Target, DNA topoisomerase IV (possibly a single domain): MKKILIALFLLLSLNFYSQELTCEDFKIGTFLIKIDTEKEPYRITRYENYQVEFVKKNDNENIEFTNSVEWIDDCTYRLKYDEKKMSLNAFQKSINENNGVLVKMRKIKGKYLYFDSFIPVDGKIIKVSGKICKS

Starting design, a 66-residue minibinder: MAEILSFKKKPTLSEIVQLVDILKRLSKEPGGNPALFTAIYQMLKRQAERDPEYREYVERELKKIQ

Backbone model:
């Protein structure tokens, strides 16, 4: 009788503790990003429709990049450099002109989201992969 | 959609030359793009290790970029 309610409550408690992350959990917040081929991670803060990246320029200085963020679906978004907030180099301008960087969230394992990014260069697409965790 | 370079199959010489040219332009661009540079650099290094046909060309051109 009352034991069924206790068992049901315990099962509900287990679900709360075992709930897995989804792409939604990586949509807004502060994150560390590790590109597979780079030694150093970098930090971003992502909002609904833009993000700020903090990238090391040298040992003593970081630079900030602001990107517009367009969500295509729950796990896919497009980045463009914000020309109103930064001066773009030739590659950044070309990327914007060719529809920005497409980012696909591939899978989540534990606290890490693994992604592929697709960068347009000279009529080709270069894939750059990495992982994200909440910071 | 543009072609995605993955090198699951042997690249053409034209594709190798194009990737080297992209690296050279990236190395000269103020601000650069470190992640893109490294991705292309490592693709070229891996191909040079796998295919002697491209090795001398790739190694020579990558030394110029440093």

The site combined strands, loops and a short helical stretch of the target. The binder's N-terminal strand paired with target I125. Its first helix lay against target F91, V121 and D122, the following loop reached target N89 and A90, and its second helix covered target I119, I126, I35, T37 and E38.

All structures and outcomes here came from structure prediction, not from laboratory measurement. Each candidate carried substitutions in the binder and was compared with the reference, the best design up to that point.

## Candidate 1: S6D/G32Q

Binder S6, in the strand, had no steady contact, while loop residue G32 hydrogen-bonded through its backbone to target N89. The candidate was a better predicted binder and became the reference. D6 formed a salt bridge with target K127, and Q32 hydrogen-bonded to target Q92. Either new polar pairing could have supplied the gain.

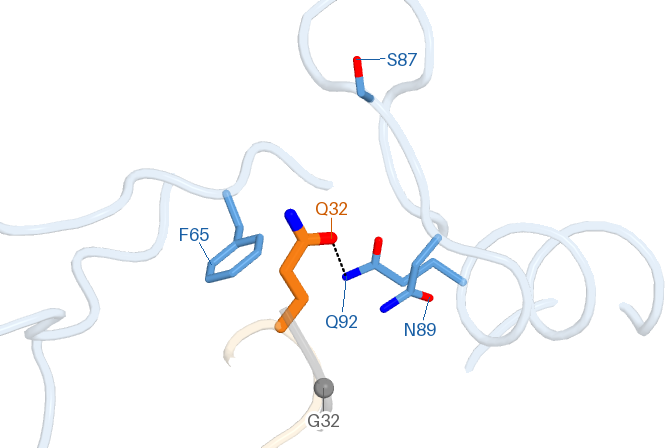
G32Q near target F65, S87, N89 and Q92, with the old side chain gray, the new one orange and target residues blue. Dashes in these pictures mark polar contacts in a single prediction; some don't hold up in repeat predictions, and the text doesn't count them.

## Candidate 2: L5F/L19Y

In the binder's strand, L5 packed against target K124 and I126 and paired with the I125 backbone. L19, in the first helix, only grazed target I126. The candidate scored far below the reference. F5 kept the backbone pairing, and Y19 touched target K124. Two aromatic rings may have been too bulky here, although the contacts showed no clear cause.

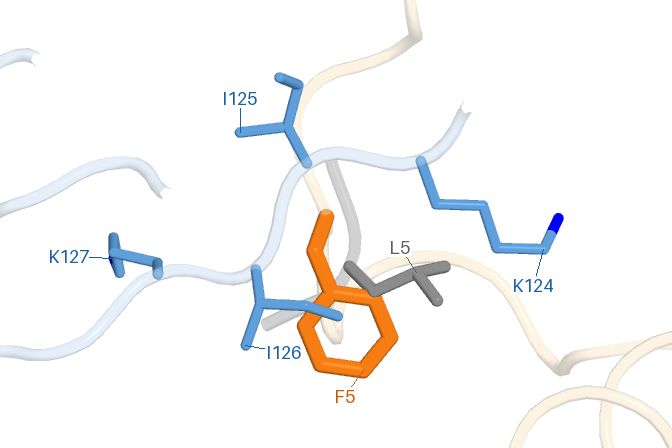
L5F beside target K124, I125, I126 and K127.

## Candidate 3: R25D/E29F

Binder R25, in the first helix, lay on target F91 and formed a salt bridge with D122, while loop residue E29 touched target N89. The pair was computed to be strongly unfavorable, and the binder could no longer be placed with confidence. An aspartate facing target D122 would replace attraction with repulsion, though F29 may also have contributed.

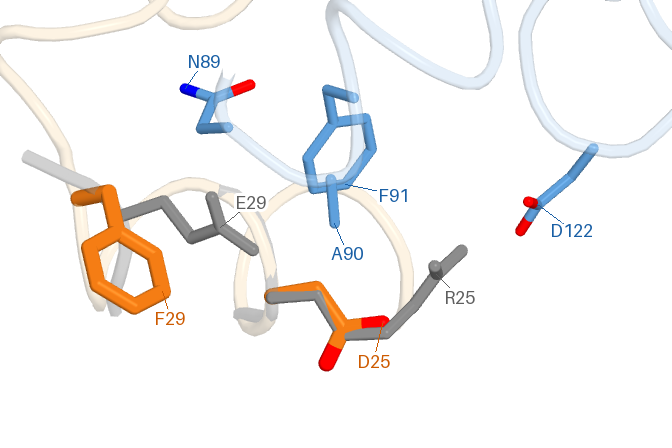
R25D/E29F, laid onto the earlier design's pose, near target N89, A90, F91 and D122.

## Candidate 4: Q32E/A35I

Binder Q32 hydrogen-bonded to target Q92. A35, in the second helix, touched target I35 and made a backbone hydrogen bond to E38. This candidate scored above the reference and replaced it. E32 formed a salt bridge with target K57 and rested on I63, while the binder's new I35 reached target Y42. Both charge pairing and added hydrophobic surface were plausible sources of the gain.

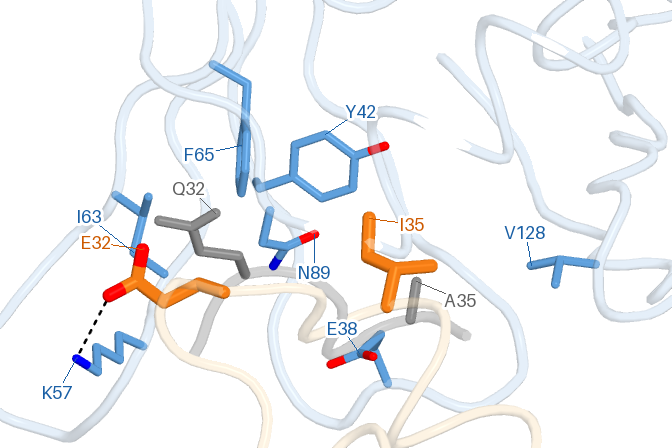
Q32E/A35I with target E38, Y42, K57, I63 and F65.

## Candidate 5: A39Y/M43Q

In the binder's second helix, A39 brushed target T37 and V128, and M43 had no lasting contact. The result was a poorer predicted binder. Y39 packed against target I35, T37 and V128 and hydrogen-bonded to the K127 backbone, and Q43 touched T37. However, binder I4 and F7 lost contacts, suggesting that the ring gained its place at the expense of the N-terminal segment.

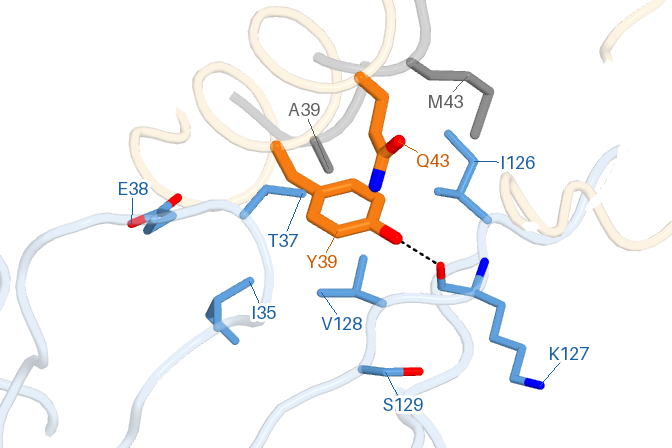
A39Y/M43Q among target I35, T37, K127 and V128.

## Candidate 6: F7M/L36I

Binder F7, just past the strand, touched target T37. L36, in the second helix, sat on target I119, V121 and I126. The candidate scored well below the reference. M7 contacted target I126 and paired with the K127 backbone, but I36 retained only I119. Isoleucine branches closer to the backbone than leucine and may have fitted this patch less well, though its effect was not isolated.

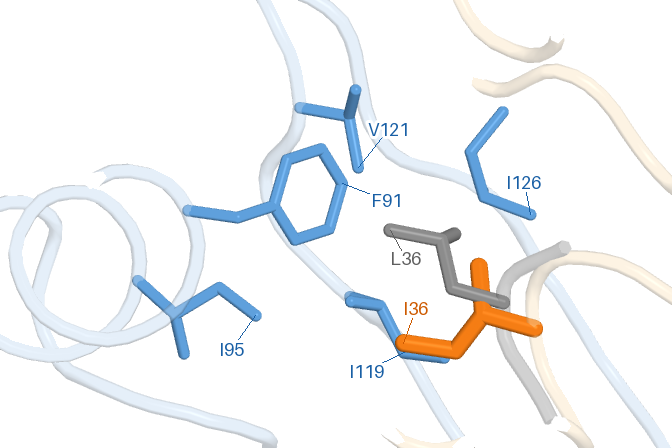
L36I near target F91, I119, V121 and I126.

## Candidate 7: A39Y/Q42N

Binder A39 lay lightly against target T37 and V128, and Q42, a helical turn further on, packed against T37. Together the substitutions were computed to be highly unfavorable. Y39 made the same contacts as before, and N42 hydrogen-bonded to the target T37 backbone. Binder T38 lost its hold on target T37 and E38, so the helix may have shifted to accommodate the ring.

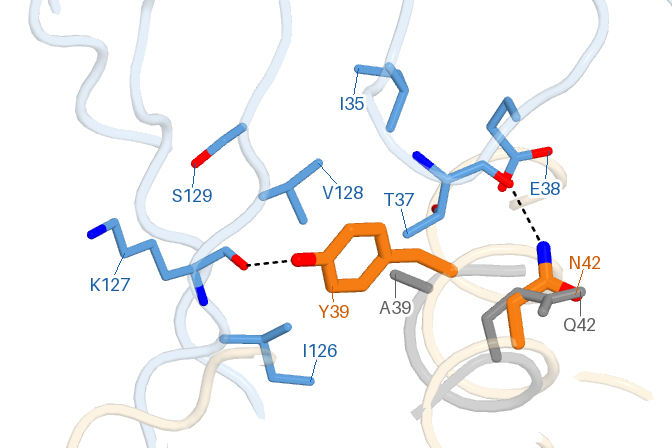
A39Y/Q42N among target I35, T37, E38, K127 and V128.

## Candidate 8: E29Q/M43Q

In this reference, binder E29 lay across target N89, A90 and F91 and hydrogen-bonded to the A90 backbone. M43 had no persistent partner. The candidate was a poorer predicted binder. Q29 kept target N89 and F91 but lost A90, and Q43 found no steady contact. The neutral amide may have suited this surface less well than the carboxylate.

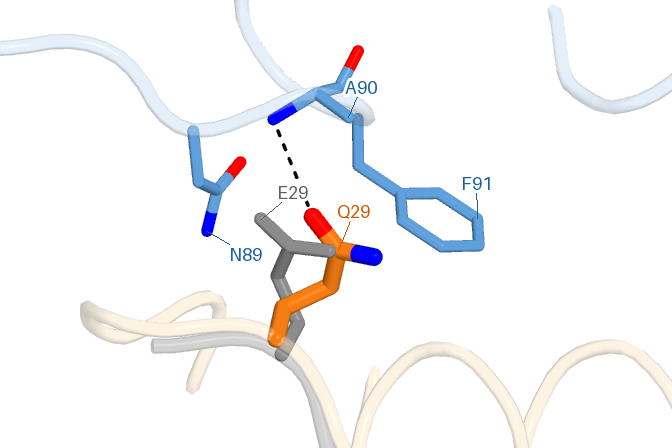
E29Q beside target N89, A90 and F91.

## Candidate 9: Q18H/R25M

On the binder's first helix, Q18 touched target K124 and hydrogen-bonded to the D122 backbone, while R25 engaged F91 and D122. The candidate scored far below the reference and had no reliable docked position. Methionine could preserve nonpolar packing but not the salt bridge, which suggested a role for the charge. H18 was another possible cause.

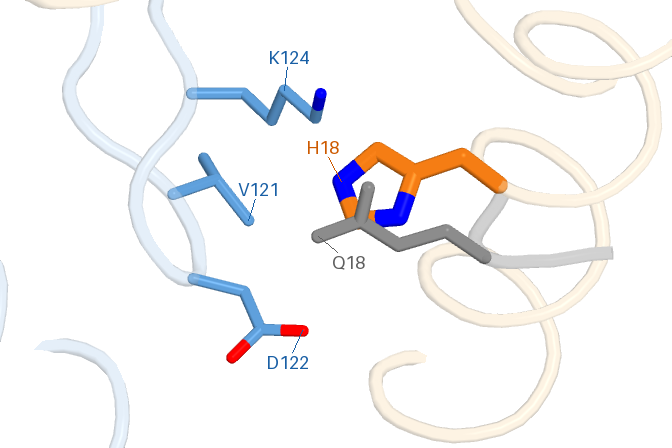
Q18H near target V121, D122 and K124.

## Candidate 10: I22S/R25V

Binder I22 packed against target F91, V121 and D122, one helical turn from R25 and its salt bridge. This was a much poorer predicted binder, with an uncertain placement on the target. The shorter side chains probably removed both hydrophobic cover and charge pairing from the first helix.

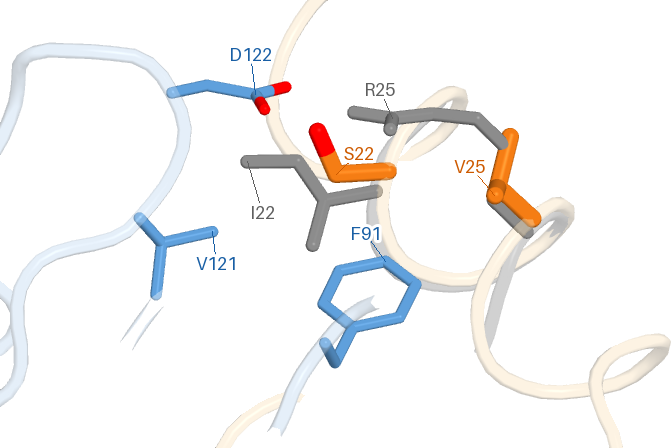
I22S/R25V, laid onto the earlier design's pose, with target F91, V121 and D122.

## Candidate 11: E29Q/L36R

Binder E29 contacted target N89, A90 and F91, and L36 occupied the patch formed by target I119, V121 and I126. The combination was computed to be strongly unfavorable. Q29 kept only its hydrogen bond to target A90. R36 reached target E53 for a salt bridge, hydrogen-bonded to Y81 and touched F91 and I119, but left V121 and I126. The new polar bonds probably did not repay the cost of putting a charge in hydrophobic surroundings.

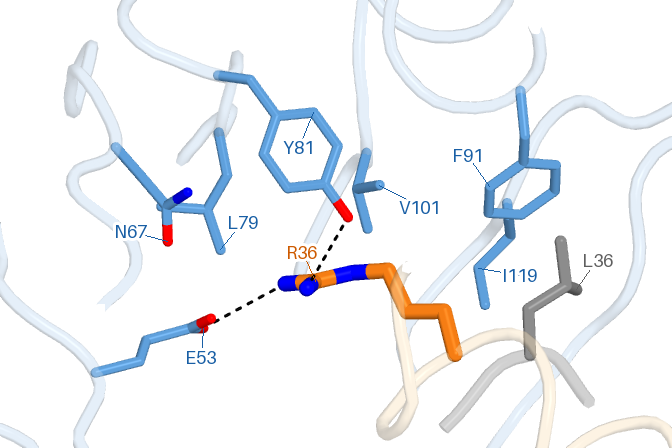
L36R among target E53, Y81, F91 and I119.

## Candidate 12: A2N/D21H

Near the binder's N-terminus, A2 touched target I125. D21, in the first helix, sat close to the like-charged target D122. The candidate scored below the reference. N2 spread over target G123, K124 and I125, and H21 had no stable contact. An apparent repulsion was gone, so the contacts did not explain the decline.

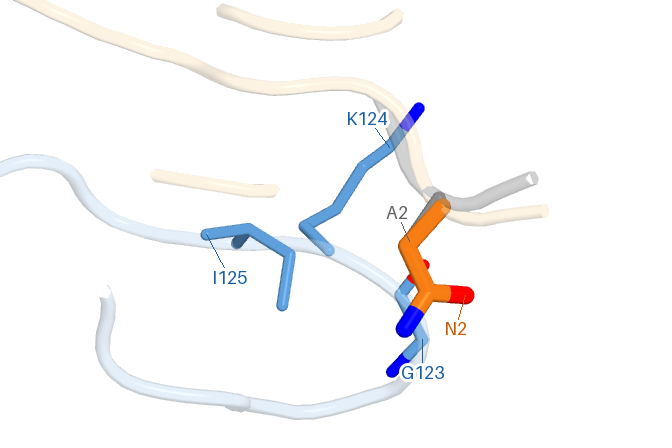
A2N beside target G123, K124 and I125.

## Candidate 13: E32D/N33H

In the binder's loop, E32 formed a salt bridge with target K57 and contacted I63 and Q92, while N33 hydrogen-bonded to target N89. The outcome was a far poorer predicted binder. D32 turned to target N89, and H33 contacted target Y81 and F91. Aspartate, one methylene shorter than glutamate, may have been unable to reach K57, though H33 could also have rearranged the loop.

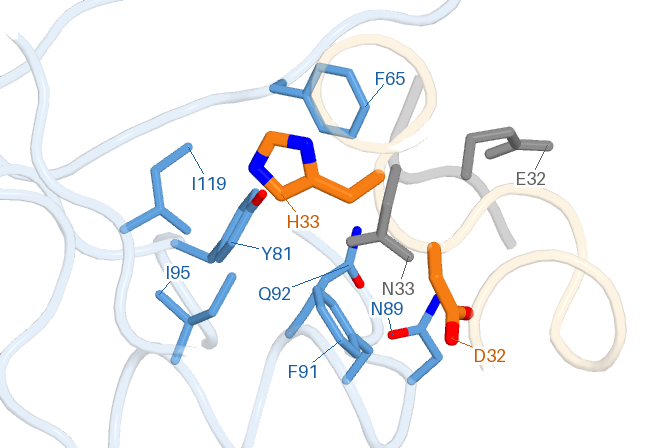
E32D/N33H with target Y81, N89, F91 and Q92.

## Candidate 14: L5I/P34D

Binder L5 touched target K124 and I126 and paired with the backbones of I125 and K127. Loop residue P34 rested on target V55 and F65. The substitutions were computed to be favorable and were carried forward. I5 kept the strand pairing, and D34 stayed on target F65 while hydrogen-bonding to Y81 and Q92. Binder F7 also gained packing on target I126 and V128 and a backbone bond to K127. Isoleucine's preference for strands and the new hydrogen bonds could each have helped.

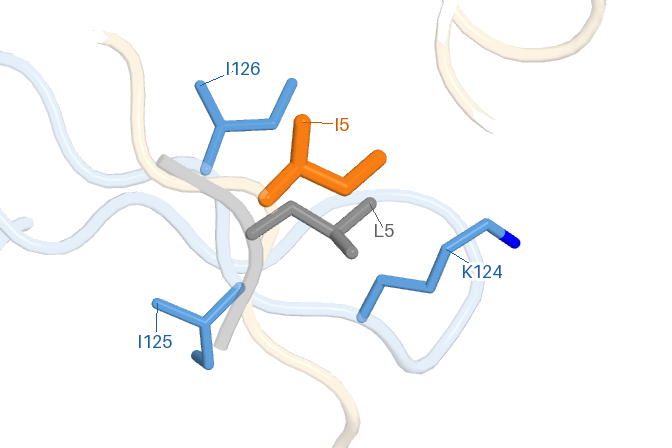
L5I beside target K124, I125 and I126.

## Candidate 15: Q42N/M43Q

On the binder's second helix, Q42 now lay against target E38 and M43 against T37. The candidate scored above the reference and took its place. N42 packed against target T37 and hydrogen-bonded to E38, while Q43 made only slight contact with T37. The shorter amide seemed to suit this polar loop. Both substitutions had appeared in poorer candidates, which suggested that their earlier partners, or the earlier background, accounted for those losses.

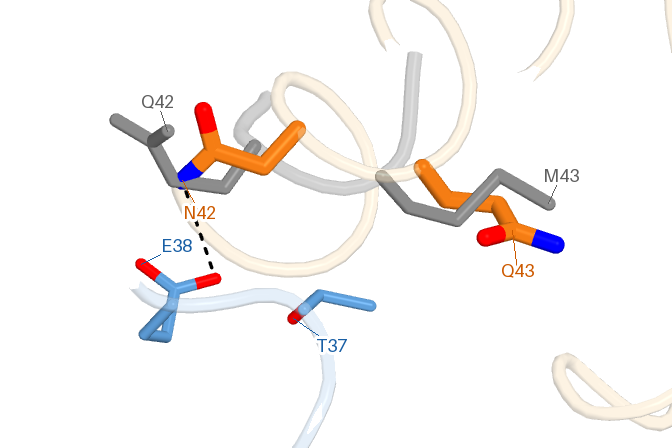
Q42N/M43Q beside target T37 and E38.

## Candidate 16: N33M/I35Y

Binder N33 only skimmed target F65, whereas binder I35 packed against target I35, E38 and Y42. The candidate was a much poorer predicted binder. M33 remained peripheral. Y35 kept the old partners, added target V55 and hydrogen-bonded to the E40 backbone, but binder F7 lost its contacts with target I126 and K127. The larger ring may have displaced the binder enough to loosen the strand pairing.

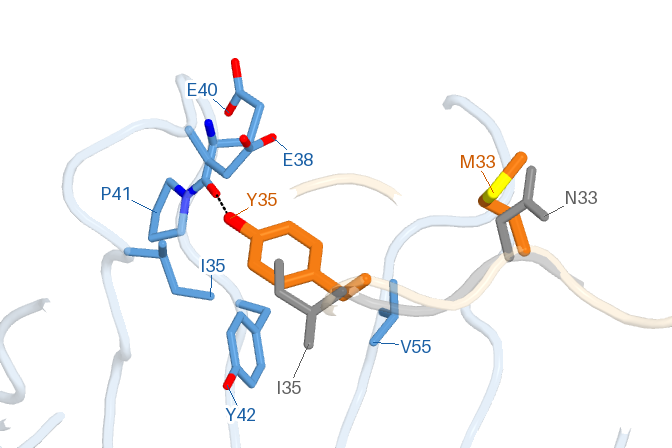
N33M/I35Y among target I35, E38, E40, Y42 and V55.

## Candidate 17: L26I/A39Y

In the first helix, binder L26 touched target F91, and in the second, A39 made a backbone hydrogen bond to target E38. The pair was computed to be unfavorable. I26 stayed on target F91, and Y39 packed against target I35, E38 and V128. Binder I4 and F7 both lost target K127, again suggesting competition between the tyrosine and the N-terminal segment.

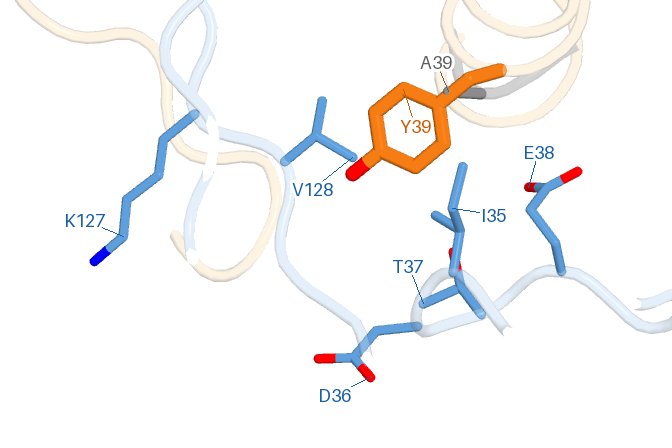
A39Y among target I35, T37, E38, K127 and V128.

## Candidate 18: I16A/E29Q

Binder I16, in the first helix, had no regular contact with the target, while E29 lay on target N89, A90 and F91. The candidate scored far below the reference. Neither A16 nor Q29 held a steady contact, and binder I22 lost target F91. Besides the detachment at position 29, shortening I16 may have weakened the binder's own packing.

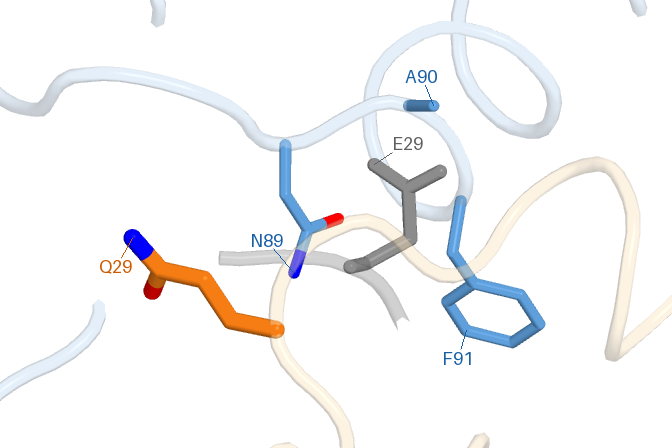
E29Q near target N89, A90 and F91.

## Candidate 19: E29Q/A39Y

Binder E29 hydrogen-bonded to the target A90 backbone and packed on N89, A90 and F91, while the A39 backbone bonded to target E38. This candidate was a poorer predicted binder. Q29 preserved most of its contacts, and Y39 again lay on target I35, E38 and V128. Binder I4 and F7 once more lost target K127, consistent with crowding by the ring, although neither substitution was tried alone.

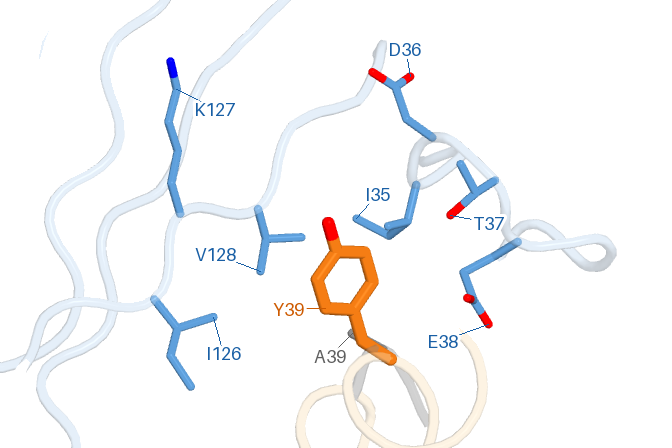
A39Y with target I35, E38, I126, K127 and V128.

## The resulting design

The best design was candidate 15: MAEIIDFKKKPTLSEIVQLVDILKRLSKEPGENDILFTAIYNQLKRQAERDPEYREYVERELKKIQ

It differed from the start by L5I/S6D/G32E/P34D/A35I/Q42N/M43Q. It was a far better predicted binder than the starting design, and its interface was modelled with confidence.

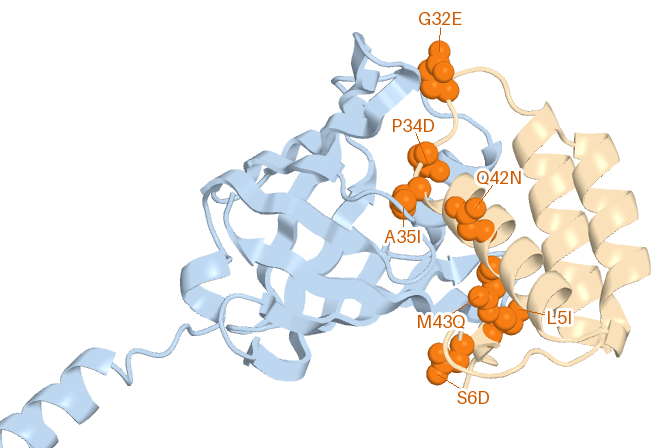
The final complex, with the target pale blue, the binder pale orange and side chains that differ from the start as orange spheres.

## What the target wants

Because substitutions came in pairs, preferences at single positions remained inferences. The predictions favored a binder strand paired with target I125 and K127, with an aliphatic residue at position 5, aspartate at 6 facing K127, and F7 on target I126 and V128. They favored hydrophobic I22 and L26 against target F91, and leucine at 36 by target I119. R25, bridging to target D122, appeared especially important, since every candidate that replaced it lost its confident placement.

In the binder's loop, the predictions favored glutamate at 29 beside target A90, glutamate at 32 reaching K57, and aspartate at 34 near Y81. Along the second helix they favored isoleucine at 35 against target Y42, a small residue at 39, and asparagine at 42 by target T37 and E38.

They disfavored candidates with aromatic rings at binder positions 5, 35 or 39, arginine or isoleucine at 36, glutamine at 29, or a shortened acid at 32. Extra contacts from a large side chain repeatedly came with losses elsewhere, especially along the target strand around K127.